# Shaping a nanobody against an HPt domain

The target was an HPt (histidine phosphotransfer) domain-containing protein from Planctomycetota, and the sequence used may be just one domain of it. The site was a mostly helical surface, with some loop residues from near the N-terminus at one side. The binder was a nanobody (VHH) of 121 residues.

Target sequence: MEFNINPNHQQQPTNRLVSTYSGDPEIHDLVVEFVREMPHRVRLANEAFMRGDRLRLQFWAHQMHGGAGGYGFLEISKKAAILEKTISTNQPLENIFQALLVVTNLCERASAN

Starting nanobody: QVQLVESGGGSVQAGGSLRLSCAASGVTFPPYIMGWFRQAPGKQREFVAAINEDGDIAYYADSVKGRFTITRDNAKNTMYLQMDSLKPEDTAVYYCNARVQLSERRSGTYWGQGTQVTVSS

Predicted structure:
Amino acid sequence: MEFNINPNHQQQPTNRLVSTYSGDPEIHDLVVEFVREMPHRVRLANEAFMRGDRLRLQFWAHQMHGGAGGYGFLEISKKAAILEKTISTNQPLENIFQALLVVTNLCERASAN
Amino acid sequence: QVQLVESGGGSVQAGGSLRLSCAASGVTFPPYIMGWFRQAPGKQREFVAAINEDGDIAYYADSVKGRFTITRDNAKNTMYLQMDSLKPEDTAVYYCNARVQLSERRSGTYWGQGTQVTVSS
Repeated sequence: MEFNINPNHQQQPTNRLVSTYSGDPEIHDLVVEFVREMPHRVRLANEAFMRGDRLRLQFWAHQMHGGAGGYGFLEISKKAAILEKTISTNQPLENIFQALLVVTNLCERASAN
Repeated sequence: QVQLVESGGGSVQAGGSLRLSCAASGVTFPPYIMGWFRQAPGKQREFVAAINEDGDIAYYADSVKGRFTITRDNAKNTMYLQMDSLKPEDTAVYYCNARVQLSERRSGTYWGQGTQVTVSS
């Protein structure tokens, strides 16, 4: 069901993942910058996967696991931990790619507002 | 607006072959990853194959290795899945997936609507 996306004009996720700190004036600028760098982070993760660079992908997952919660993205942190574990326990390539898809989809939906 | 359209699905007997296509439109740059997933009734969607931007690196699920071949033609923004030695357990809806850079600061993941593959014994 969640994979039966409506035609073309609705291919972006319908819900943004808004930071739990969207209304916090003390850290809002940091959240904005964190979100602005997200497409670059997503591309690096996907490229590491396609090159077979297991150590780089594991490091990426570790960084997101340890850091995303501090910017108000606990669900990103949670899914990054799952990705990190699938890599560290040497699960099949398809499990790693499924976990990567989940976390990078959340990253693409991330929003400071 | 990015659009992915699958074609080439159908019914075939076990041991037969099919070739799926996925045409991407509305992209400024070739998708940096394209892939195939499939979903059988009552099961979770599973990874089948993925291919990098240049088309020189591909990954396959163990269940299809040696039988399926993924390729892409960036001049046509089209990806293909050649499926040989098909088995009844390959029966599923096959979905195209693409990872796209929309701009310097935006990216997205897009899915096609799916194409049915049915393999009978």

Residues are numbered sequentially along each chain, without an antibody numbering scheme. Nothing was measured in the lab: every structure was predicted, and every effect was called from how good the modelled interface looked. Each design added a mutation to the best sequence so far, called the parent, and was compared with it.

## CDR3 and CDR1 against the target

According to the structural model, R99F in CDR3 sharply decreased binding. In the starting nanobody, R99 lay against target L101 and hydrogen-bonded to target T104. With phenylalanine there, the model could not place the nanobody with confidence. A hydrophobic residue seems a natural partner for leucine, but a broad, rigid ring may not have fitted where a flexible chain had threaded through.

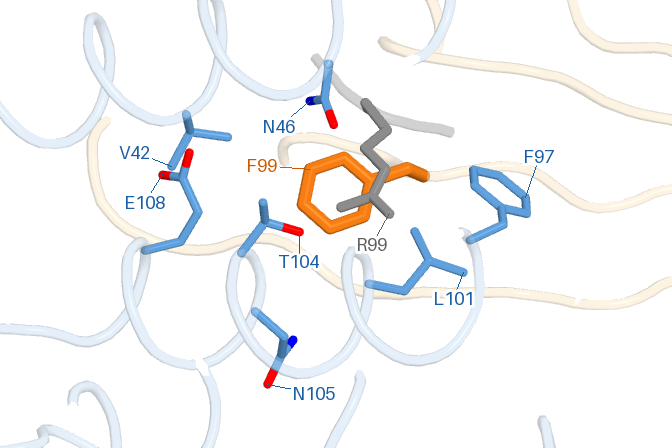
R99F near target N46, F97, L101 and T104, with the old side chain in gray, the new one in orange and target residues in blue. Throughout, dashed lines are the polar contacts of just the one model drawn; a bond that most other predictions lack is treated as absent in the text.

Consider Y110E, also in CDR3, which was predicted to make binding much worse. Y110 had no consistent contact with the target, yet the mutant had no reliable binding pose, so lost contacts do not explain the result. The tyrosine may have helped support the loop in a way that a charged, nonaromatic residue could not.

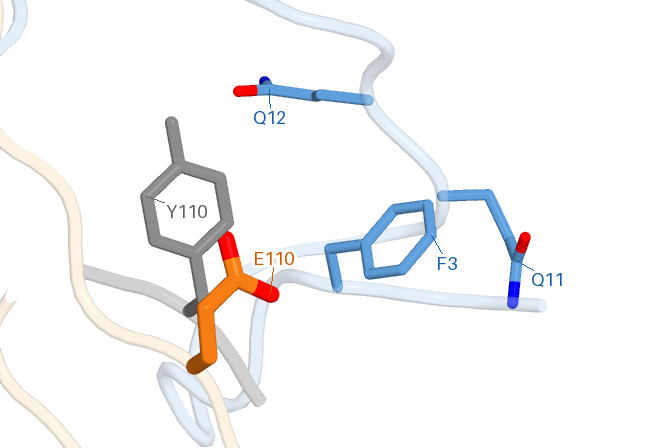
Y110E with target F3, Q11 and Q12.

Think of Y32E in CDR1 as a major downgrade to predicted binding. Y32 had rested on target R43 and N46 and formed a hydrogen bond with N46. Glutamate could in principle pair with the arginine, but no convincing complex emerged. The flat surface of the ring was probably worth more here than an opposite charge.

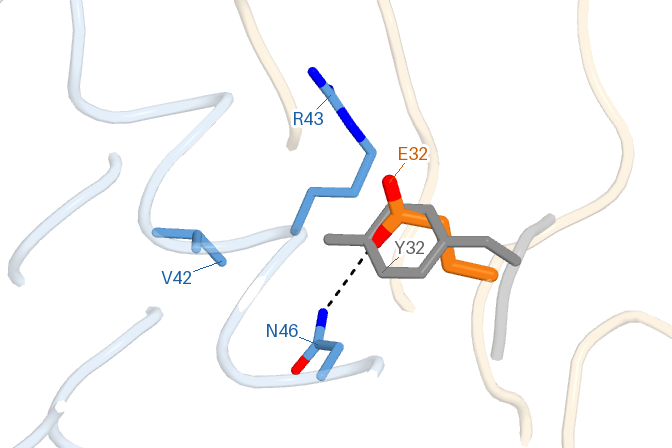
Y32E beside target V42, R43 and N46.

## The CDR3 arginines and the CDR2 contact with M50

In the model, R106Q left binding essentially unaffected. Binder R106 only grazed target P39, and glutamine did the same. This CDR3 position appeared to need neither its positive charge nor its full length. With nothing gained, the starting sequence remained the parent.

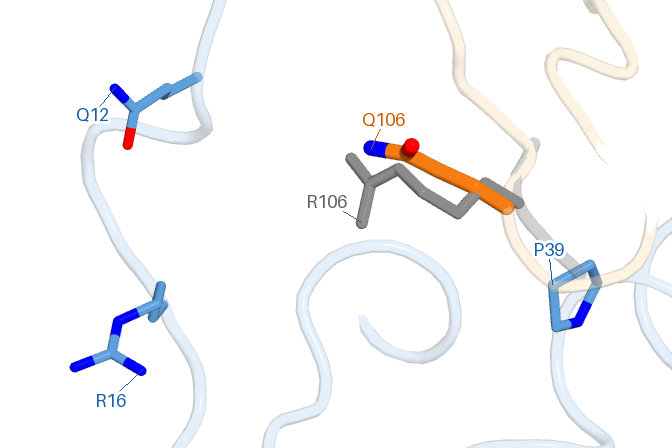
R106Q with target Q12, R16 and P39.

N52T, in CDR2, worsened predicted binding considerably. N52 had leaned on target M50, and the threonine version never settled into a trustworthy pose. Threonine is also small and polar, but it branches right next to the backbone, which may have crowded the loop or disturbed its shape.

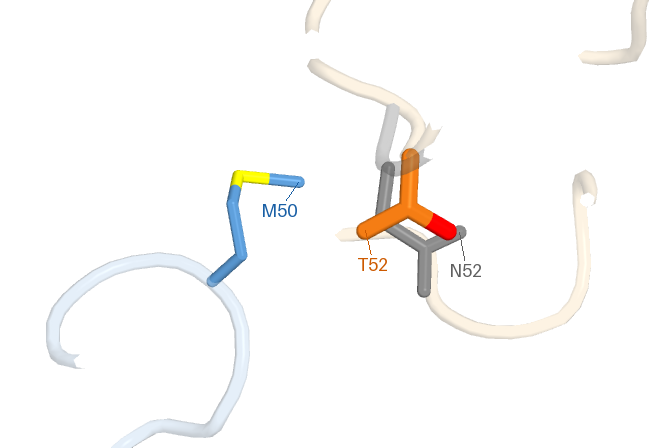
N52T next to target M50.

R105G in CDR3 was a downgrade to modelled binding. Binder R105 sat near target R36, so removing it should have eased repulsion between two positive charges. Instead, the nanobody's placement became uncertain. Glycine also loosens the backbone, and that cost may have outweighed any electrostatic relief.

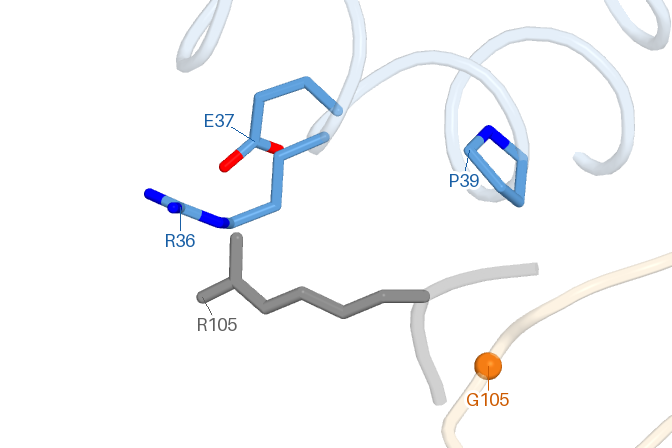
R105G with target R36, E37 and P39.

The structural model indicated that N52A decreased binding, though less severely than threonine had. The asparagine's contact with target M50 again gave way to an unreliable pose. Alanine is unbranched, so crowding could not be the whole story at this position. Both results suggested that the asparagine itself was useful, perhaps for holding CDR2 in shape.

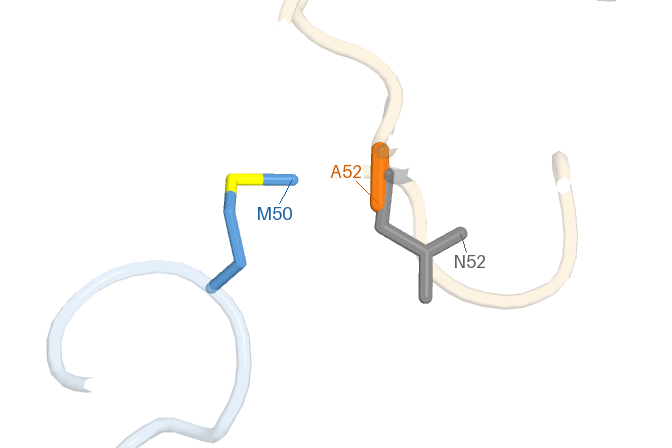
N52A next to target M50.

Now consider R105I, which left predicted binding about where it was. The like-charge pairing with target R36 disappeared, and the isoleucine just brushed target P39. Taken with the glycine result, this suggested that the repulsion was not a serious limitation and that a bulky, uncharged residue could stand in. None of the mutations up to this point was kept.

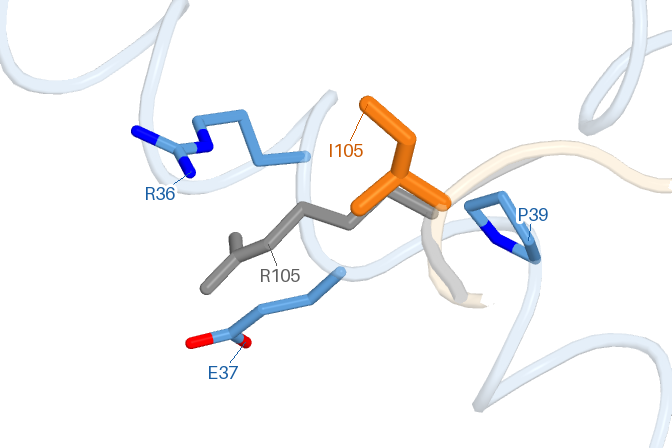
R105I with target R36, E37 and P39.

## CDR3 around L101, E108 and Q11

Think of R99L as an upgrade to predicted binding. Leucine gave up the arginine's hydrogen bond to target T104, kept the contact with L101 and added one with N46. An aliphatic side chain plausibly suited this partly hydrophobic spot better than a charged one, while taking up less room than phenylalanine.

The neighbours adjusted too. Binder I57 came to rest on target M50, while binder E53 moved near the like-charged target E47. Binder Y32 lost both its packing and its hydrogen bond with target N46, and binder Y59 lost a hydrogen bond to the backbone of target F49. Despite those costs, the R99L design became the parent.

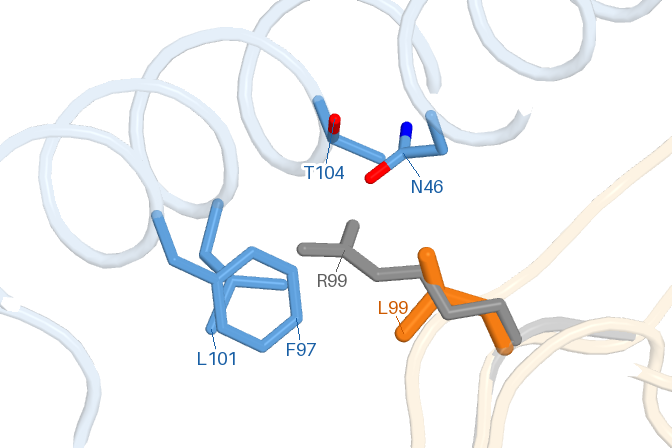
R99L among target N46, F97, L101 and T104.

According to the model, S107V greatly decreased binding. In the new parent, S107 made only glancing contact with target P39, V42 and E108. Valine might have been expected to fill in against the proline and valine, but the complex could no longer be modelled with confidence. Those light contacts explain little, though the loop may have needed a small or polar residue here.

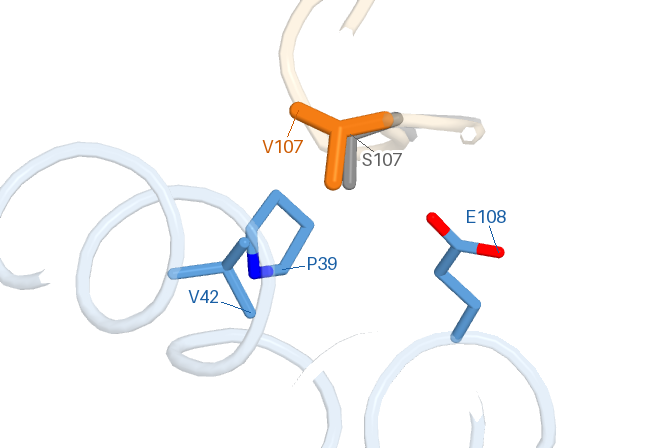
S107V near target P39, V42 and E108.

Consider L99M, which improved predicted binding. Methionine retained leucine's contacts with target N46 and L101 and also reached target F97. Its longer, unbranched chain presumably extended further into the hydrophobic patch while bending in ways a phenyl ring cannot. This design took over as the parent.

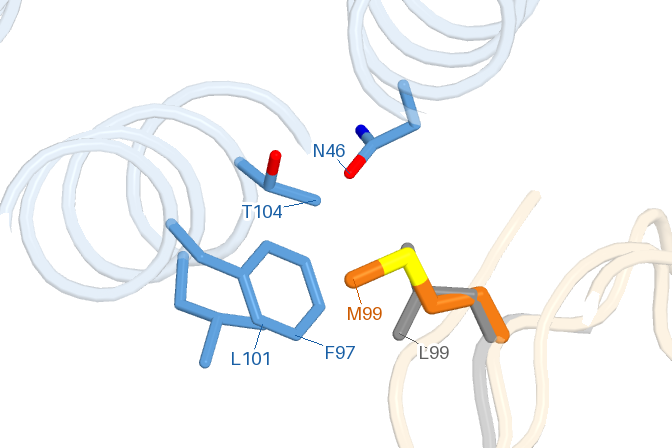
L99M among target N46, F97, L101 and T104.

Y110W came out as a downgrade to computed binding. In this parent, Y110 lightly touched target Q11, whereas tryptophan lay against target Q10 and the whole pose shifted. Three contacts elsewhere were lost: binder R45 with target P7, binder I57 with target M50, and binder R105 with target R36. The larger ring seemed to gain its local contact at the expense of the overall fit. With glutamate also faring poorly, tyrosine's particular size and shape looked important.

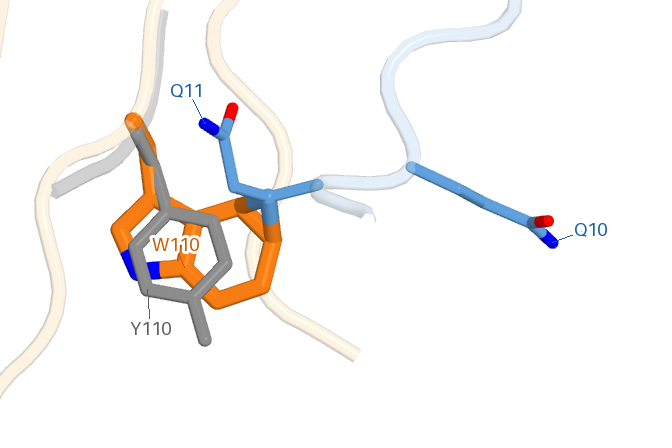
Y110W beside target Q10 and Q11.

The model predicted a steep decrease in binding for T109N. Binder T109 had gripped target E108 with hydrogen bonds from both its backbone and its side chain, and the mutant yielded no dependable pose. Asparagine can donate hydrogen bonds too, but its donor lies further from the backbone. Threonine's short reach was probably what let both bonds engage the same glutamate.

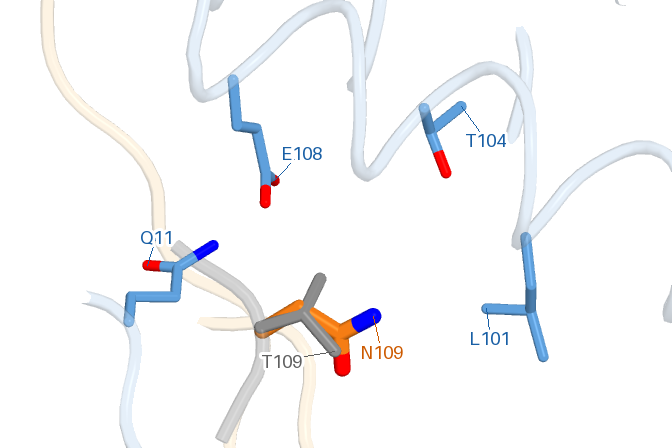
T109N with target Q11, L101, T104 and E108.

## CDR1 and CDR3 facing the target's arginines

Take Y32L, which made predicted binding far worse. By this stage Y32 lay against target R43 alone, having lost its hydrogen bond to N46, yet replacing it still left the pose in doubt. Neither a negative charge nor an aliphatic side chain had substituted for it. That pointed to the aromatic ring, a good surface for an arginine to lie along, as the likely requirement.

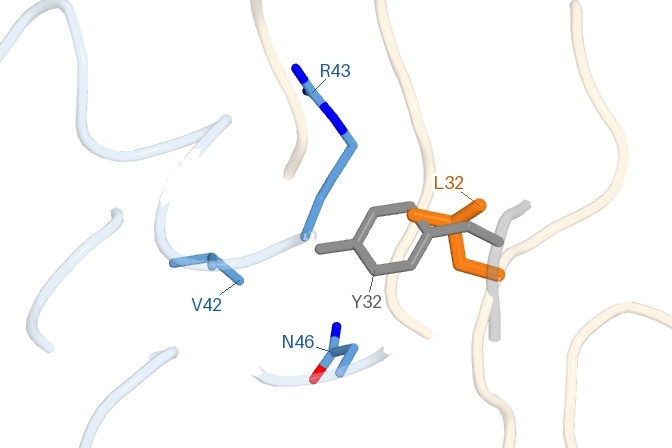
Y32L beside target V42, R43 and N46.

R105K amounted to a large downgrade in modelled binding. In this parent, R105 was in direct contact with target R36 despite their shared charge. Lysine stayed close enough to be repelled but lost the packing. Binder A61 picked up a contact with target E94, while binder R45 lost target P7 and binder I57 lost target M50.

Two arginines can stack their flat guanidinium groups, so lysine may have kept the penalty without the compensation. That reading also fits the earlier neutral result for isoleucine, which carried no charge. The methionine design stayed as the parent.

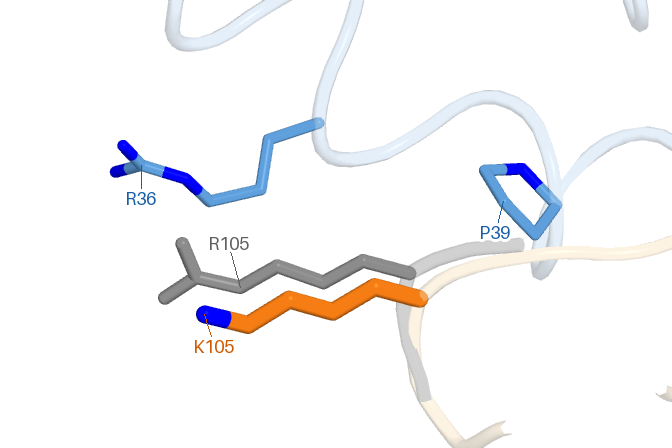
R105K with target R36 and P39.

## CDR2 beside F49, M50 and L93

According to the structural model, Y59V strongly increased binding. Y59 had covered target F49, M50 and L93 and hydrogen-bonded to the backbone of target M50 and G52. Valine gave up those hydrogen bonds but still touched all three hydrophobic residues, and binder F47, in the framework, gained a contact with target L93. The smaller side chain probably let the two hydrophobic surfaces settle together more snugly. This mutation was kept.

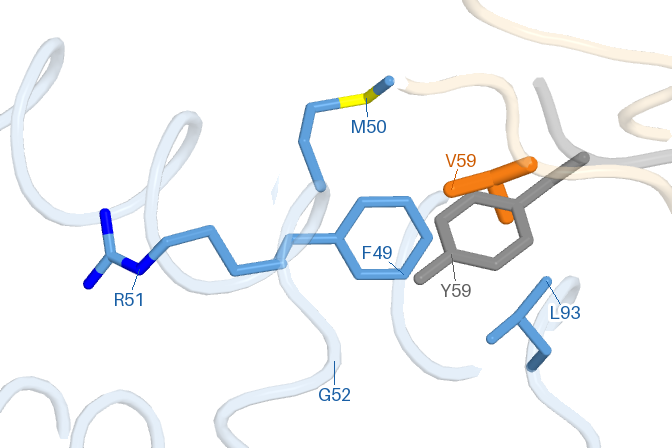
Y59V with target F49, M50, R51, G52 and L93.

## The whole interface

The best design overall was R99M/Y59V, with the methionine reached by way of leucine. Its predicted binding was far better than that of the starting nanobody, and its interface was modelled with confidence.

Final nanobody: QVQLVESGGGSVQAGGSLRLSCAASGVTFPPYIMGWFRQAPGKQREFVAAINEDGDIAVYADSVKGRFTITRDNAKNTMYLQMDSLKPEDTAVYYCNAMVQLSERRSGTYWGQGTQVTVSS

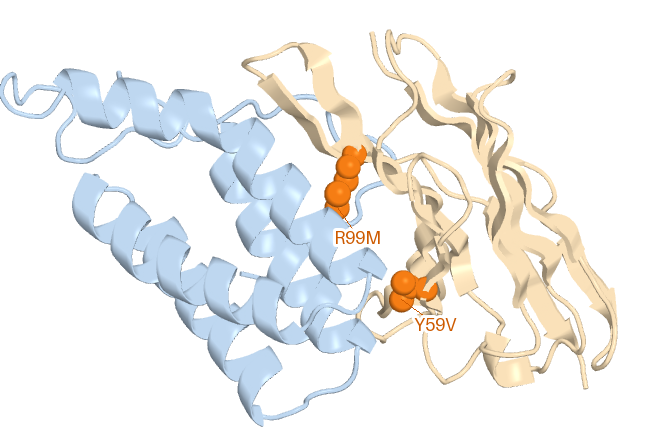
The final complex, with the target in pale blue, the nanobody in pale orange and the side chains that differ from the start as orange spheres.

The predictions favored a well-fitted hydrophobic centre over target F49, M50, L93, F97 and L101. On the binder, that meant a flexible aliphatic residue at 99, methionine being the best tried, and a compact valine at 59. Both were preferred over residues that had made hydrogen bonds. Binder I33, A50 and I57 also covered target M50, and framework F37, F47 and W111 covered the rest of the patch around L93, F97 and L101, although none of these was mutated.

Around that centre, the predictions favored keeping binder Y32 against target R43, which also formed a salt bridge with binder E53, and binder T109 hydrogen-bonded to target E108. Binder N52, S107 and Y110 were best left alone despite their modest contacts. Position 106 tolerated glutamine and 105 tolerated isoleucine, with no predicted gain from either.

The changes to avoid, by these predictions, were a rigid ring at 99, loss of the ring at 32, glycine or lysine at 105, a branched hydrophobic residue at 107, a longer polar side chain at 109, and an acid or a bigger ring at 110.